# Minibinder design against a zinc/iron-chelating domain-containing protein

The target is a zinc/iron-chelating domain-containing protein from unclassified Blastocatellia, possibly just one domain of it. Its site spans two helices, neighbouring strands and several loops, including the N-terminus.

Target sequence: MAFKKRLSAKKKSELCLQCGKCCMAMTFSGGEVDDDARDEIHWMELHGLKIDYVIERGKTEYYFTIPQRCGALVEADGKFTCGVYDTRPQMCKDYDGRMEGPFGVADCLWRYESEGRPLPVSGPVRIQPRG

Starting 66-residue minibinder: NPIMETRYQEAKPVVEELLERFGYDPEKVKFDYKFLENFDEKYEKNMYPDEKQSVAIAIVYLMMNQ

The two are predicted to dock like this:
Amino acid sequence: MAFKKRLSAKKKSELCLQCGKCCMAMTFSGGEVDDDARDEIHWMELHGLKIDYVIERGKTEYYFTIPQRCGALVEADGKFTCGVYDTRPQMCKDYDGRMEGPFGVADCLWRYESEGRPLPVSGPVRIQPRG
Amino acid sequence: NPIMETRYQEAKPVVEELLERFGYDPEKVKFDYKFLENFDEKYEKNMYPDEKQSVAIAIVYLMMNQ
Repeated sequence: MAFKKRLSAKKKSELCLQCGKCCMAMTFSGGEVDDDARDEIHWMELHGLKIDYVIERGKTEYYFTIPQRCGALVEADGKFTCGVYDTRPQMCKDYDGRMEGPFGVADCLWRYESEGRPLPVSGPVRIQPRG
Repeated sequence: NPIMETRYQEAKPVVEELLERFGYDPEKVKFDYKFLENFDEKYEKNMYPDEKQSVAIAIVYLMMNQ
């Protein structure tokens, strides 16, 4: 397992300005995956929701992510900024995209950098910030 | 479910690469959900979060399509 590296606030800001993914979706707990949940999961996927799973001994749970862009997210000059940064909700102030599980961002640039992994290149245009 | 099938096909090469990393031959293992559950439990602390999600997707797909 790669160790998290301590990153300066400046480096975190540089990576987040290029990424923006934490502000492009909302993730919720769905509950246990059982026979009843299968139909709901399929219905959610048909509507464009992303389903993630957490498997622990004796349980499989799912989480769903609504690809709803935050209304305060500003995209300009290849950068993503929060238009209400200084007054953002406490949950946004406390949020760390590197957290494990479905509430984190699996391809978080900050996580990749802190783990020493090559930064991911994503999307249809490989030379542009990701969306 | 074609959506689940697509997700499985995207996850499978990631899982196979993980198996190789930890000393398994993907062509020799019985690639079923019980094997992958045991693999996940044994190596979960040694996987990146995106890799763990690929393993989880594969387990759920195989469980649902046995």

None of these binders has been made or assayed; all structures and binding effects are computed. Each step mutates the working design, the best binder up to that point. Residues belong to the binder unless assigned to the target.

## 1. Position 49

Glutamate goes in place of Pro49, a helix 3 residue resting against target Arg111. With this mutation, affinity will probably decrease, so the starting design stays. The variant cannot be placed reliably on the target, leaving no contacts to explain why.

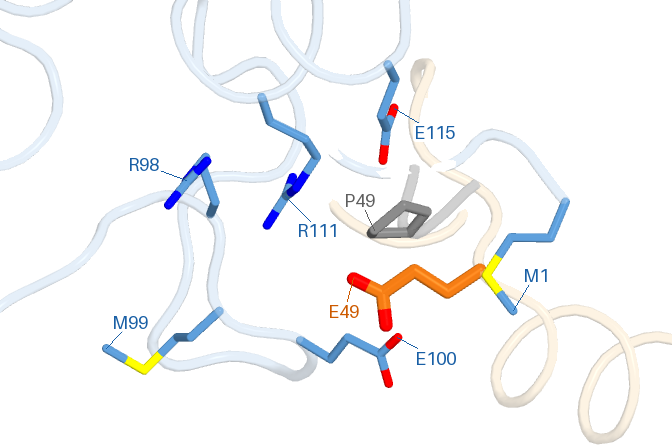
Glutamate in place of Pro49, overlaid on the earlier pose near target Glu100 and Arg111, with the old side chain gray, the new orange and target residues blue. Only one of the repeated predictions is pictured each time, with dashes for its possible hydrogen bonds; the text counts only contacts that most of the models share.

## 2. Positions 16, 45, 49 and 64

This step puts lysine in place of Glu16, glutamate in place of both Lys45 and Pro49, and tryptophan in place of Met64. Glu16, in helix 1, has no lasting contact, and the loop residue Lys45 grazes target Met1. In helix 3, Pro49 meets target Arg111 and Met64 meets target Arg38.

Predicted affinity turns out higher, and all four are kept. Glu49 now lies against target Glu100 and Arg111 and hydrogen-bonds to the target's Gly101 backbone. Trp64 covers target Val33, Arg38 and Ile41, its backbone hydrogen-bonding to that arginine. Lys16 and Glu45 make no lasting contact. The broad ring may anchor a pose that Glu49 alone cannot, though credit is shared.

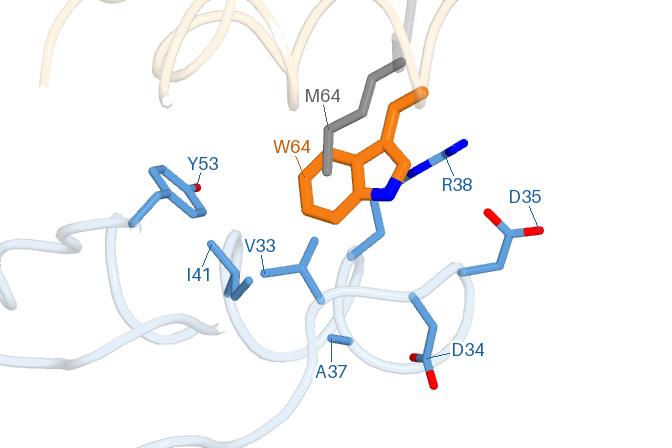
Tryptophan in place of Met64, beside target Val33, Arg38 and Ile41.

## 3. Position 64

Phenylalanine goes in place of Trp64, which covers target Val33, Arg38 and Ile41. In its presence, modelled binding appears enhanced, and it joins the working design. The smaller ring loses target Ile41 but keeps the other contacts, while Glu45 gains a backbone-to-backbone hydrogen bond with target Met1. Perhaps the binder seats better overall.

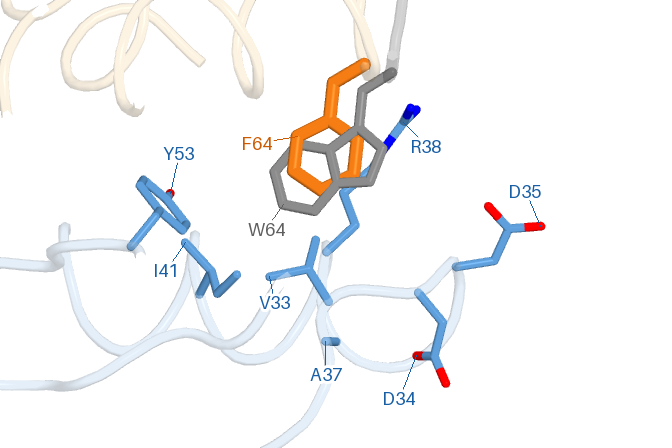
Phenylalanine in place of Trp64, near target Val33, Arg38 and Ile41.

## 4. Positions 45 and 64

Tyrosine goes in place of Glu45, whose backbone bonds to target Met1, and tryptophan in place of Phe64, which contacts target Val33 and Arg38. What this variant does to predicted binding is reduce it sharply, and it is dropped. No dependable pose emerges. Since Trp64 docks alongside Glu45 in step 2, the tyrosine probably contributes.

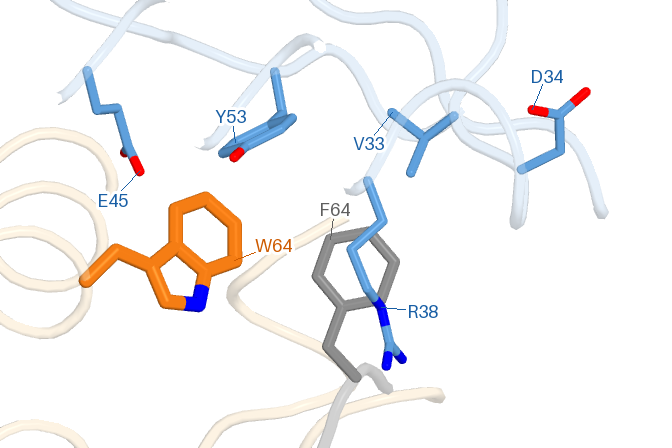
Tryptophan in place of Phe64, overlaid on the earlier pose near target Val33 and Arg38.

## 5. Positions 1, 46 and 48

Three loop residues change: glycine in place of Asn1, lysine in place of Asn46 and serine in place of Tyr48. Asn1 hydrogen-bonds to target His42 and Glu45, Asn46 brushes target Met1, and Tyr48 leans on target Glu115 and Arg117.

Under these mutations, computed affinity goes down steeply, and none is kept. No replacement holds a contact, the binder shifts, and Arg7 loses its salt bridge to target Asp52. Stripping a polar anchor and an aromatic one together is the likely cause.

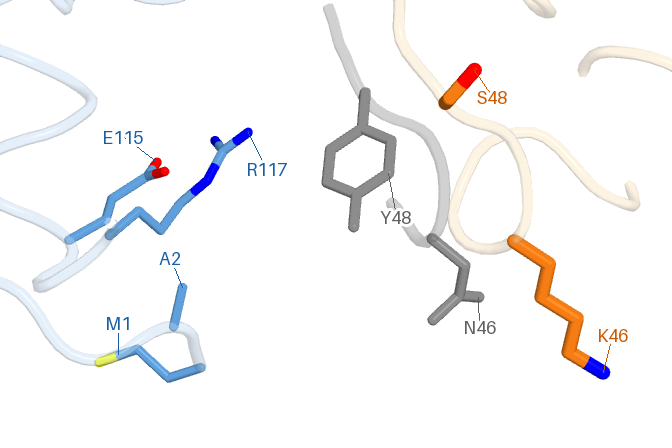
Serine in place of Tyr48 and lysine in place of Asn46, near target Met1, Glu115 and Arg117.

## 6. Positions 40, 56 and 64

The mutations are leucine in place of Asp40, glutamine in place of Ala56 and tryptophan in place of Phe64. Asp40, in helix 2, skims target Ile55. Ala56, in helix 3, sits against target Tyr53 and Ile55, and Phe64 against target Val33 and Arg38.

With this trio, affinity will probably increase, and all three carry forward. Gln56 keeps the packing and hydrogen-bonds to the backbones of target Tyr53 and Ile55, as suits an amide beside an exposed strand. Trp64 adds target Ile41 and Tyr53, while Leu40 remains marginal. Given step 3, glutamine is a likelier contributor than tryptophan, but it is not isolated.

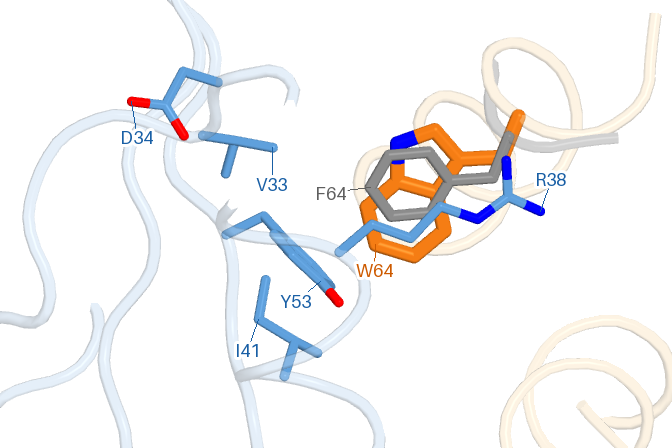
Tryptophan in place of Phe64, among target Val33, Arg38, Ile41 and Tyr53.

## 7. Positions 40, 49 and 56

Tyrosine goes in place of Leu40, serine in place of Glu49 and arginine in place of Gln56. Leu40 skims target Ile55, Gln56 bonds to the target strand, and Glu49 spans target Glu100, Gly101, Ala106 and Arg111.

Predicted affinity turns out much lower, so the working design stands. Ser49 reaches only target Arg111, Arg56 loses the bond to target Ile55, and Tyr40 adds little. A new salt bridge from Lys52 to target Glu100 apparently cannot repay the lost backbone bonds.

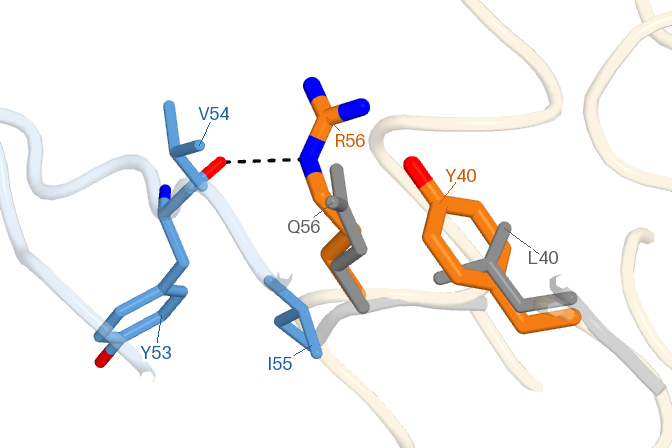
Arginine in place of Gln56 and tyrosine in place of Leu40, beside target Tyr53 and Ile55.

## 8. Positions 7 and 49

Tyrosine goes in place of Arg7, a helix 1 residue that bonds to the backbone of target Ile51 and pairs with target Asp52. Aspartate goes in place of Glu49, which bonds to target Gly101. In their presence, modelled binding appears greatly diminished, and both are discarded. The docking is too uncertain to say which mutation is responsible.

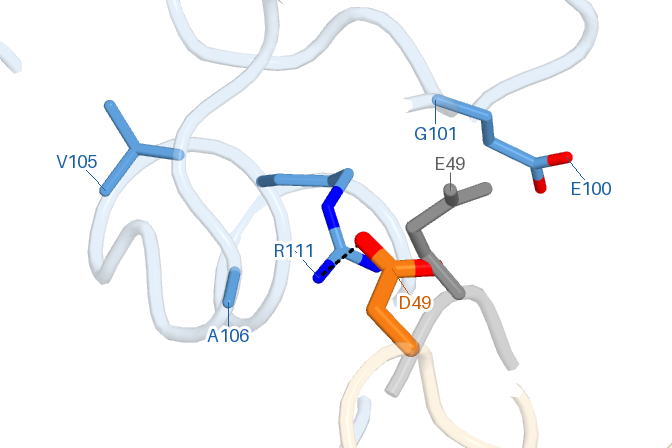
Aspartate in place of Glu49, near target Glu100, Gly101 and Arg111.

## 9. Positions 4, 7, 49 and 59

Helix 1 takes alanine in place of Met4, which grazes target Glu45 and Tyr53, and leucine in place of Arg7, the partner of target Asp52. Helix 3 takes tryptophan in place of Glu49, bonded to target Gly101, and phenylalanine in place of Ile59, which rests on target Ile55.

The predicted effect on binding is a large reduction, and the variant is rejected. Ala4 and Leu7 only brush target Glu45, while Phe59 keeps its partner. Trp49 covers the target loop but loses the hydrogen bond and target Arg111. Greasy bulk seems a poor trade for these polar contacts.

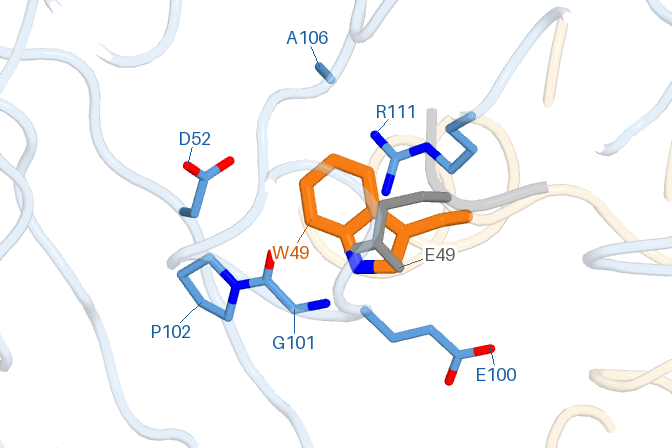
Tryptophan in place of Glu49, near target Glu100, Gly101 and Ala106.

## 10. Position 4

Isoleucine goes in place of Met4, which lightly touches target Glu45 and Tyr53. Under this mutation, computed affinity goes down, so methionine stays. Ile4 makes no lasting contact, suggesting that a shorter, branched side chain lacks the reach.

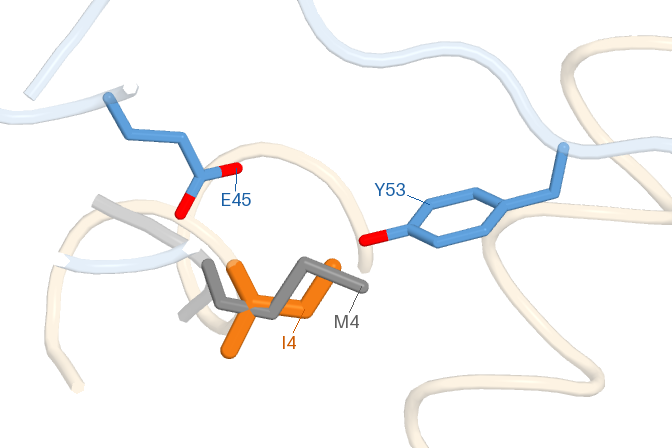
Isoleucine in place of Met4, near target Glu45 and Tyr53.

## 11. Positions 37, 49 and 56

This step puts tyrosine in place of Glu37, proline in place of Glu49 and alanine in place of Gln56. Glu37, in helix 2, lies on target Ile55. Glu49 bonds to target Gly101, and Gln56 to target Tyr53 and Ile55.

With these, affinity will probably decrease substantially, and none is adopted. Tyr37 gains hydrogen bonds to the backbones of target Arg57 and Gly58, but Pro49 retains only target Arg111 and Ala56 only target Ile55. The helix 3 losses presumably dominate.

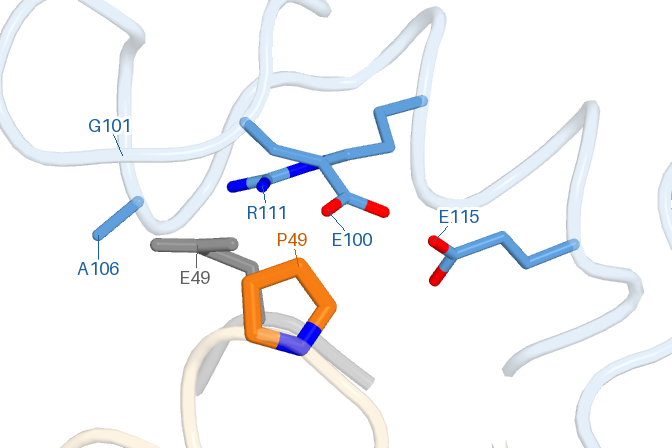
Proline in place of Glu49, near target Gly101 and Arg111.

## 12. Position 49

Proline alone goes in place of Glu49, which stretches from target Arg111 to Gly101. Predicted affinity turns out lower, so glutamate remains. Proline touches only target Arg111 and has no polar side chain to bond with the loop. The preference of step 1 is reversed, implying that glutamate's value depends on the surrounding design.

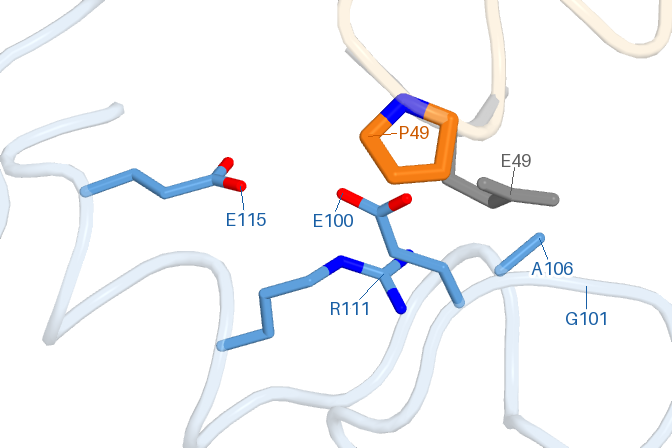
Proline in place of Glu49, with target Glu100, Gly101, Ala106 and Arg111.

## 13. Positions 49 and 52

Proline again goes in place of Glu49, the partner of target Gly101, now with tyrosine in place of Lys52, a helix 3 residue grazing target Glu100. In their presence, modelled binding appears severely diminished, and the pair is dropped. No trustworthy pose is found. Comparison with step 12 points to an added cost from tyrosine, perhaps from removing a positive charge near the target's glutamate.

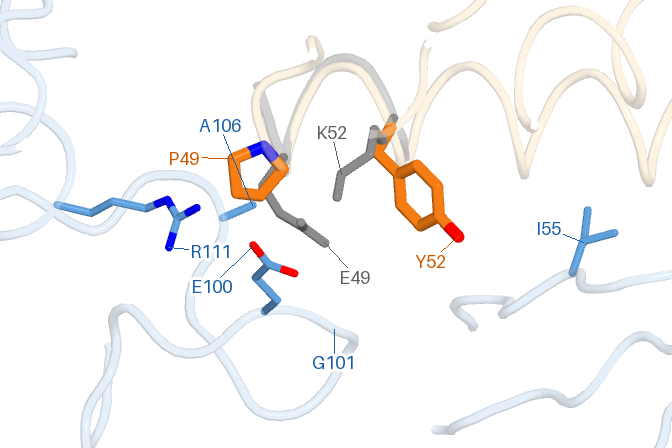
Proline in place of Glu49 and tyrosine in place of Lys52, near target Glu100 and Arg111.

## 14. Positions 7 and 40

Aspartate goes in place of Arg7, which engages target Ile51 and Asp52, and histidine in place of Leu40, which skims target Ile55. What this does to predicted binding is essentially nothing, and the working design is retained. Asp7 sits near the like-charged target Glu45, while His40 settles onto target Ile55. Either the effects cancel or Arg7 matters less than its contacts suggest.

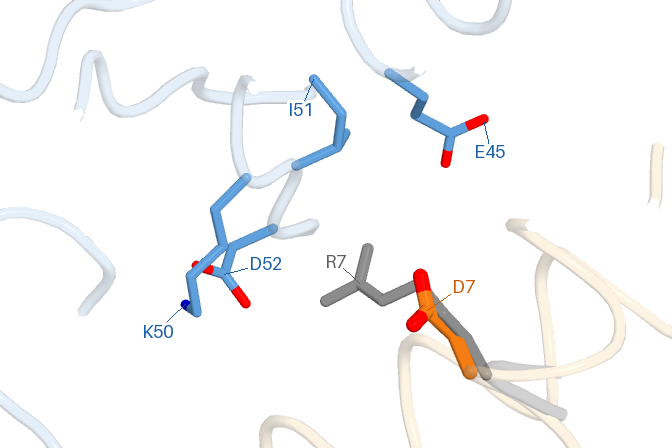
Aspartate in place of Arg7, near target Glu45, Ile51 and Asp52.

## 15. Positions 48, 49 and 59

The mutations are phenylalanine in place of Tyr48, aspartate in place of Glu49 and leucine in place of Ile59. Tyr48 contacts target Glu115 and Arg117, Glu49 spans target Glu100 to Arg111, and Ile59 meets target Ile55.

Under these conservative mutations, computed affinity goes down, and they are set aside. Phe48 and Leu59 keep their partners, the ring adding target Ala2. Asp49 still bonds to target Gly101 but loses target Ala106 and Arg111, and its charge lies close to target Glu100. The shorter acid is the likeliest cause.

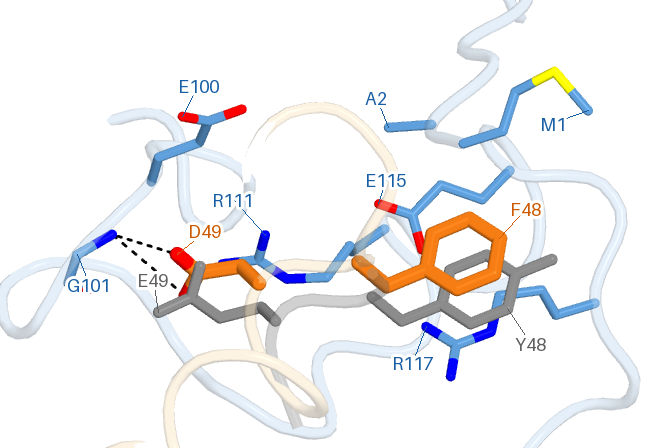
Aspartate in place of Glu49 and phenylalanine in place of Tyr48, near target Glu100, Arg111 and Arg117.

## 16. Positions 44 and 63

Arginine goes in place of both Glu44, a loop residue without a lasting contact, and Met63, which brushes target Thr60 from helix 3. With the pair, affinity will probably increase, and both enter the working design. Arg44 hydrogen-bonds to the backbone of target Ile55, and Arg63 to target Thr60. These long donors plausibly reach acceptors left unused, outweighing Trp64's lost contact with target Tyr53.

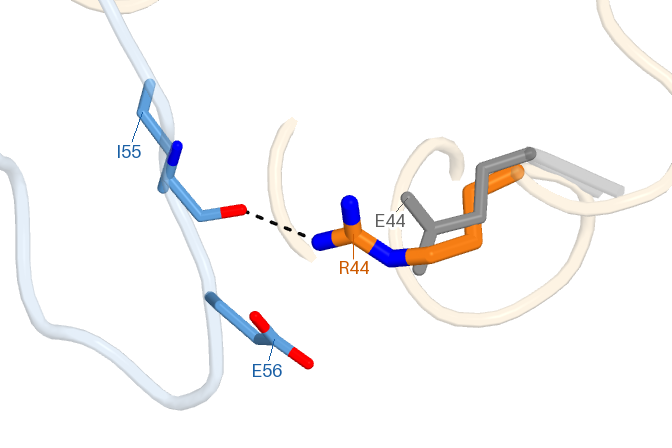
Arginine in place of Glu44, beside target Ile55 and Glu56.

## 17. Positions 1, 50 and 64

Threonine goes in place of Asn1, phenylalanine in place of Asp50 and aspartate in place of Trp64. Asn1 bonds to target His42 and Glu45. In helix 3, Asp50 forms a salt bridge with target Arg117, and Trp64 covers target Arg38 and Ile41.

Predicted affinity turns out far lower, and the variant is rejected. Thr1 and Phe50 merely rest against target His42 and Arg117, respectively. Asp64 pairs with target Arg38, but one exposed salt bridge probably cannot replace the ring's packing and the polar bonds lost elsewhere.

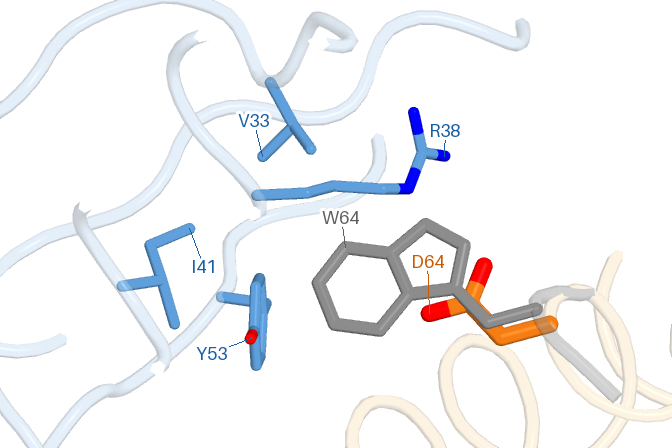
Aspartate in place of Trp64, near target Arg38 and Ile41.

## The best design and what the target wants

The best design comes from step 16. It carries Lys16, Leu40, Arg44, Glu45, Glu49, Gln56, Arg63 and Trp64, has a confidently modelled interface, and is predicted to bind far better than the start.

Final sequence: NPIMETRYQEAKPVVKELLERFGYDPEKVKFDYKFLENFLEKYRENMYEDEKQSVQIAIVYLRWNQ

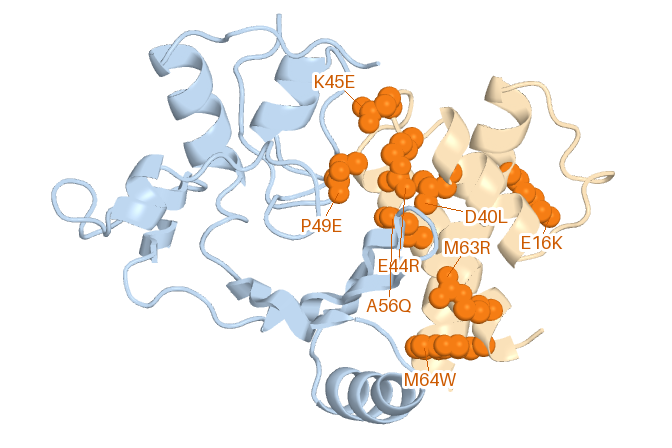
The final complex, with the target pale blue, the binder pale orange and side chains that differ from the start as orange spheres.

The predictions favor an interface carried by helix 3: glutamate at 49, spanning target Gly101 and Arg111 once the rest of the design supports it; glutamine at 56, bonding to the target strand at Tyr53 and Ile55; and an aromatic ring at 64, against target Arg38. Around these, they favor arginines at 44 and 63 as hydrogen-bond donors and a long, flexible methionine at 4.

Asn1, Tyr48 and Asp50 look worth preserving for their contacts with target His42, Glu45, Glu115 and Arg117, although each is changed only alongside other mutations. Arg7 may be negotiable. The predictions discourage shortening the side chains at 4 and 49, placing tyrosine at 45 or 52, and trading polar anchors for hydrophobic bulk.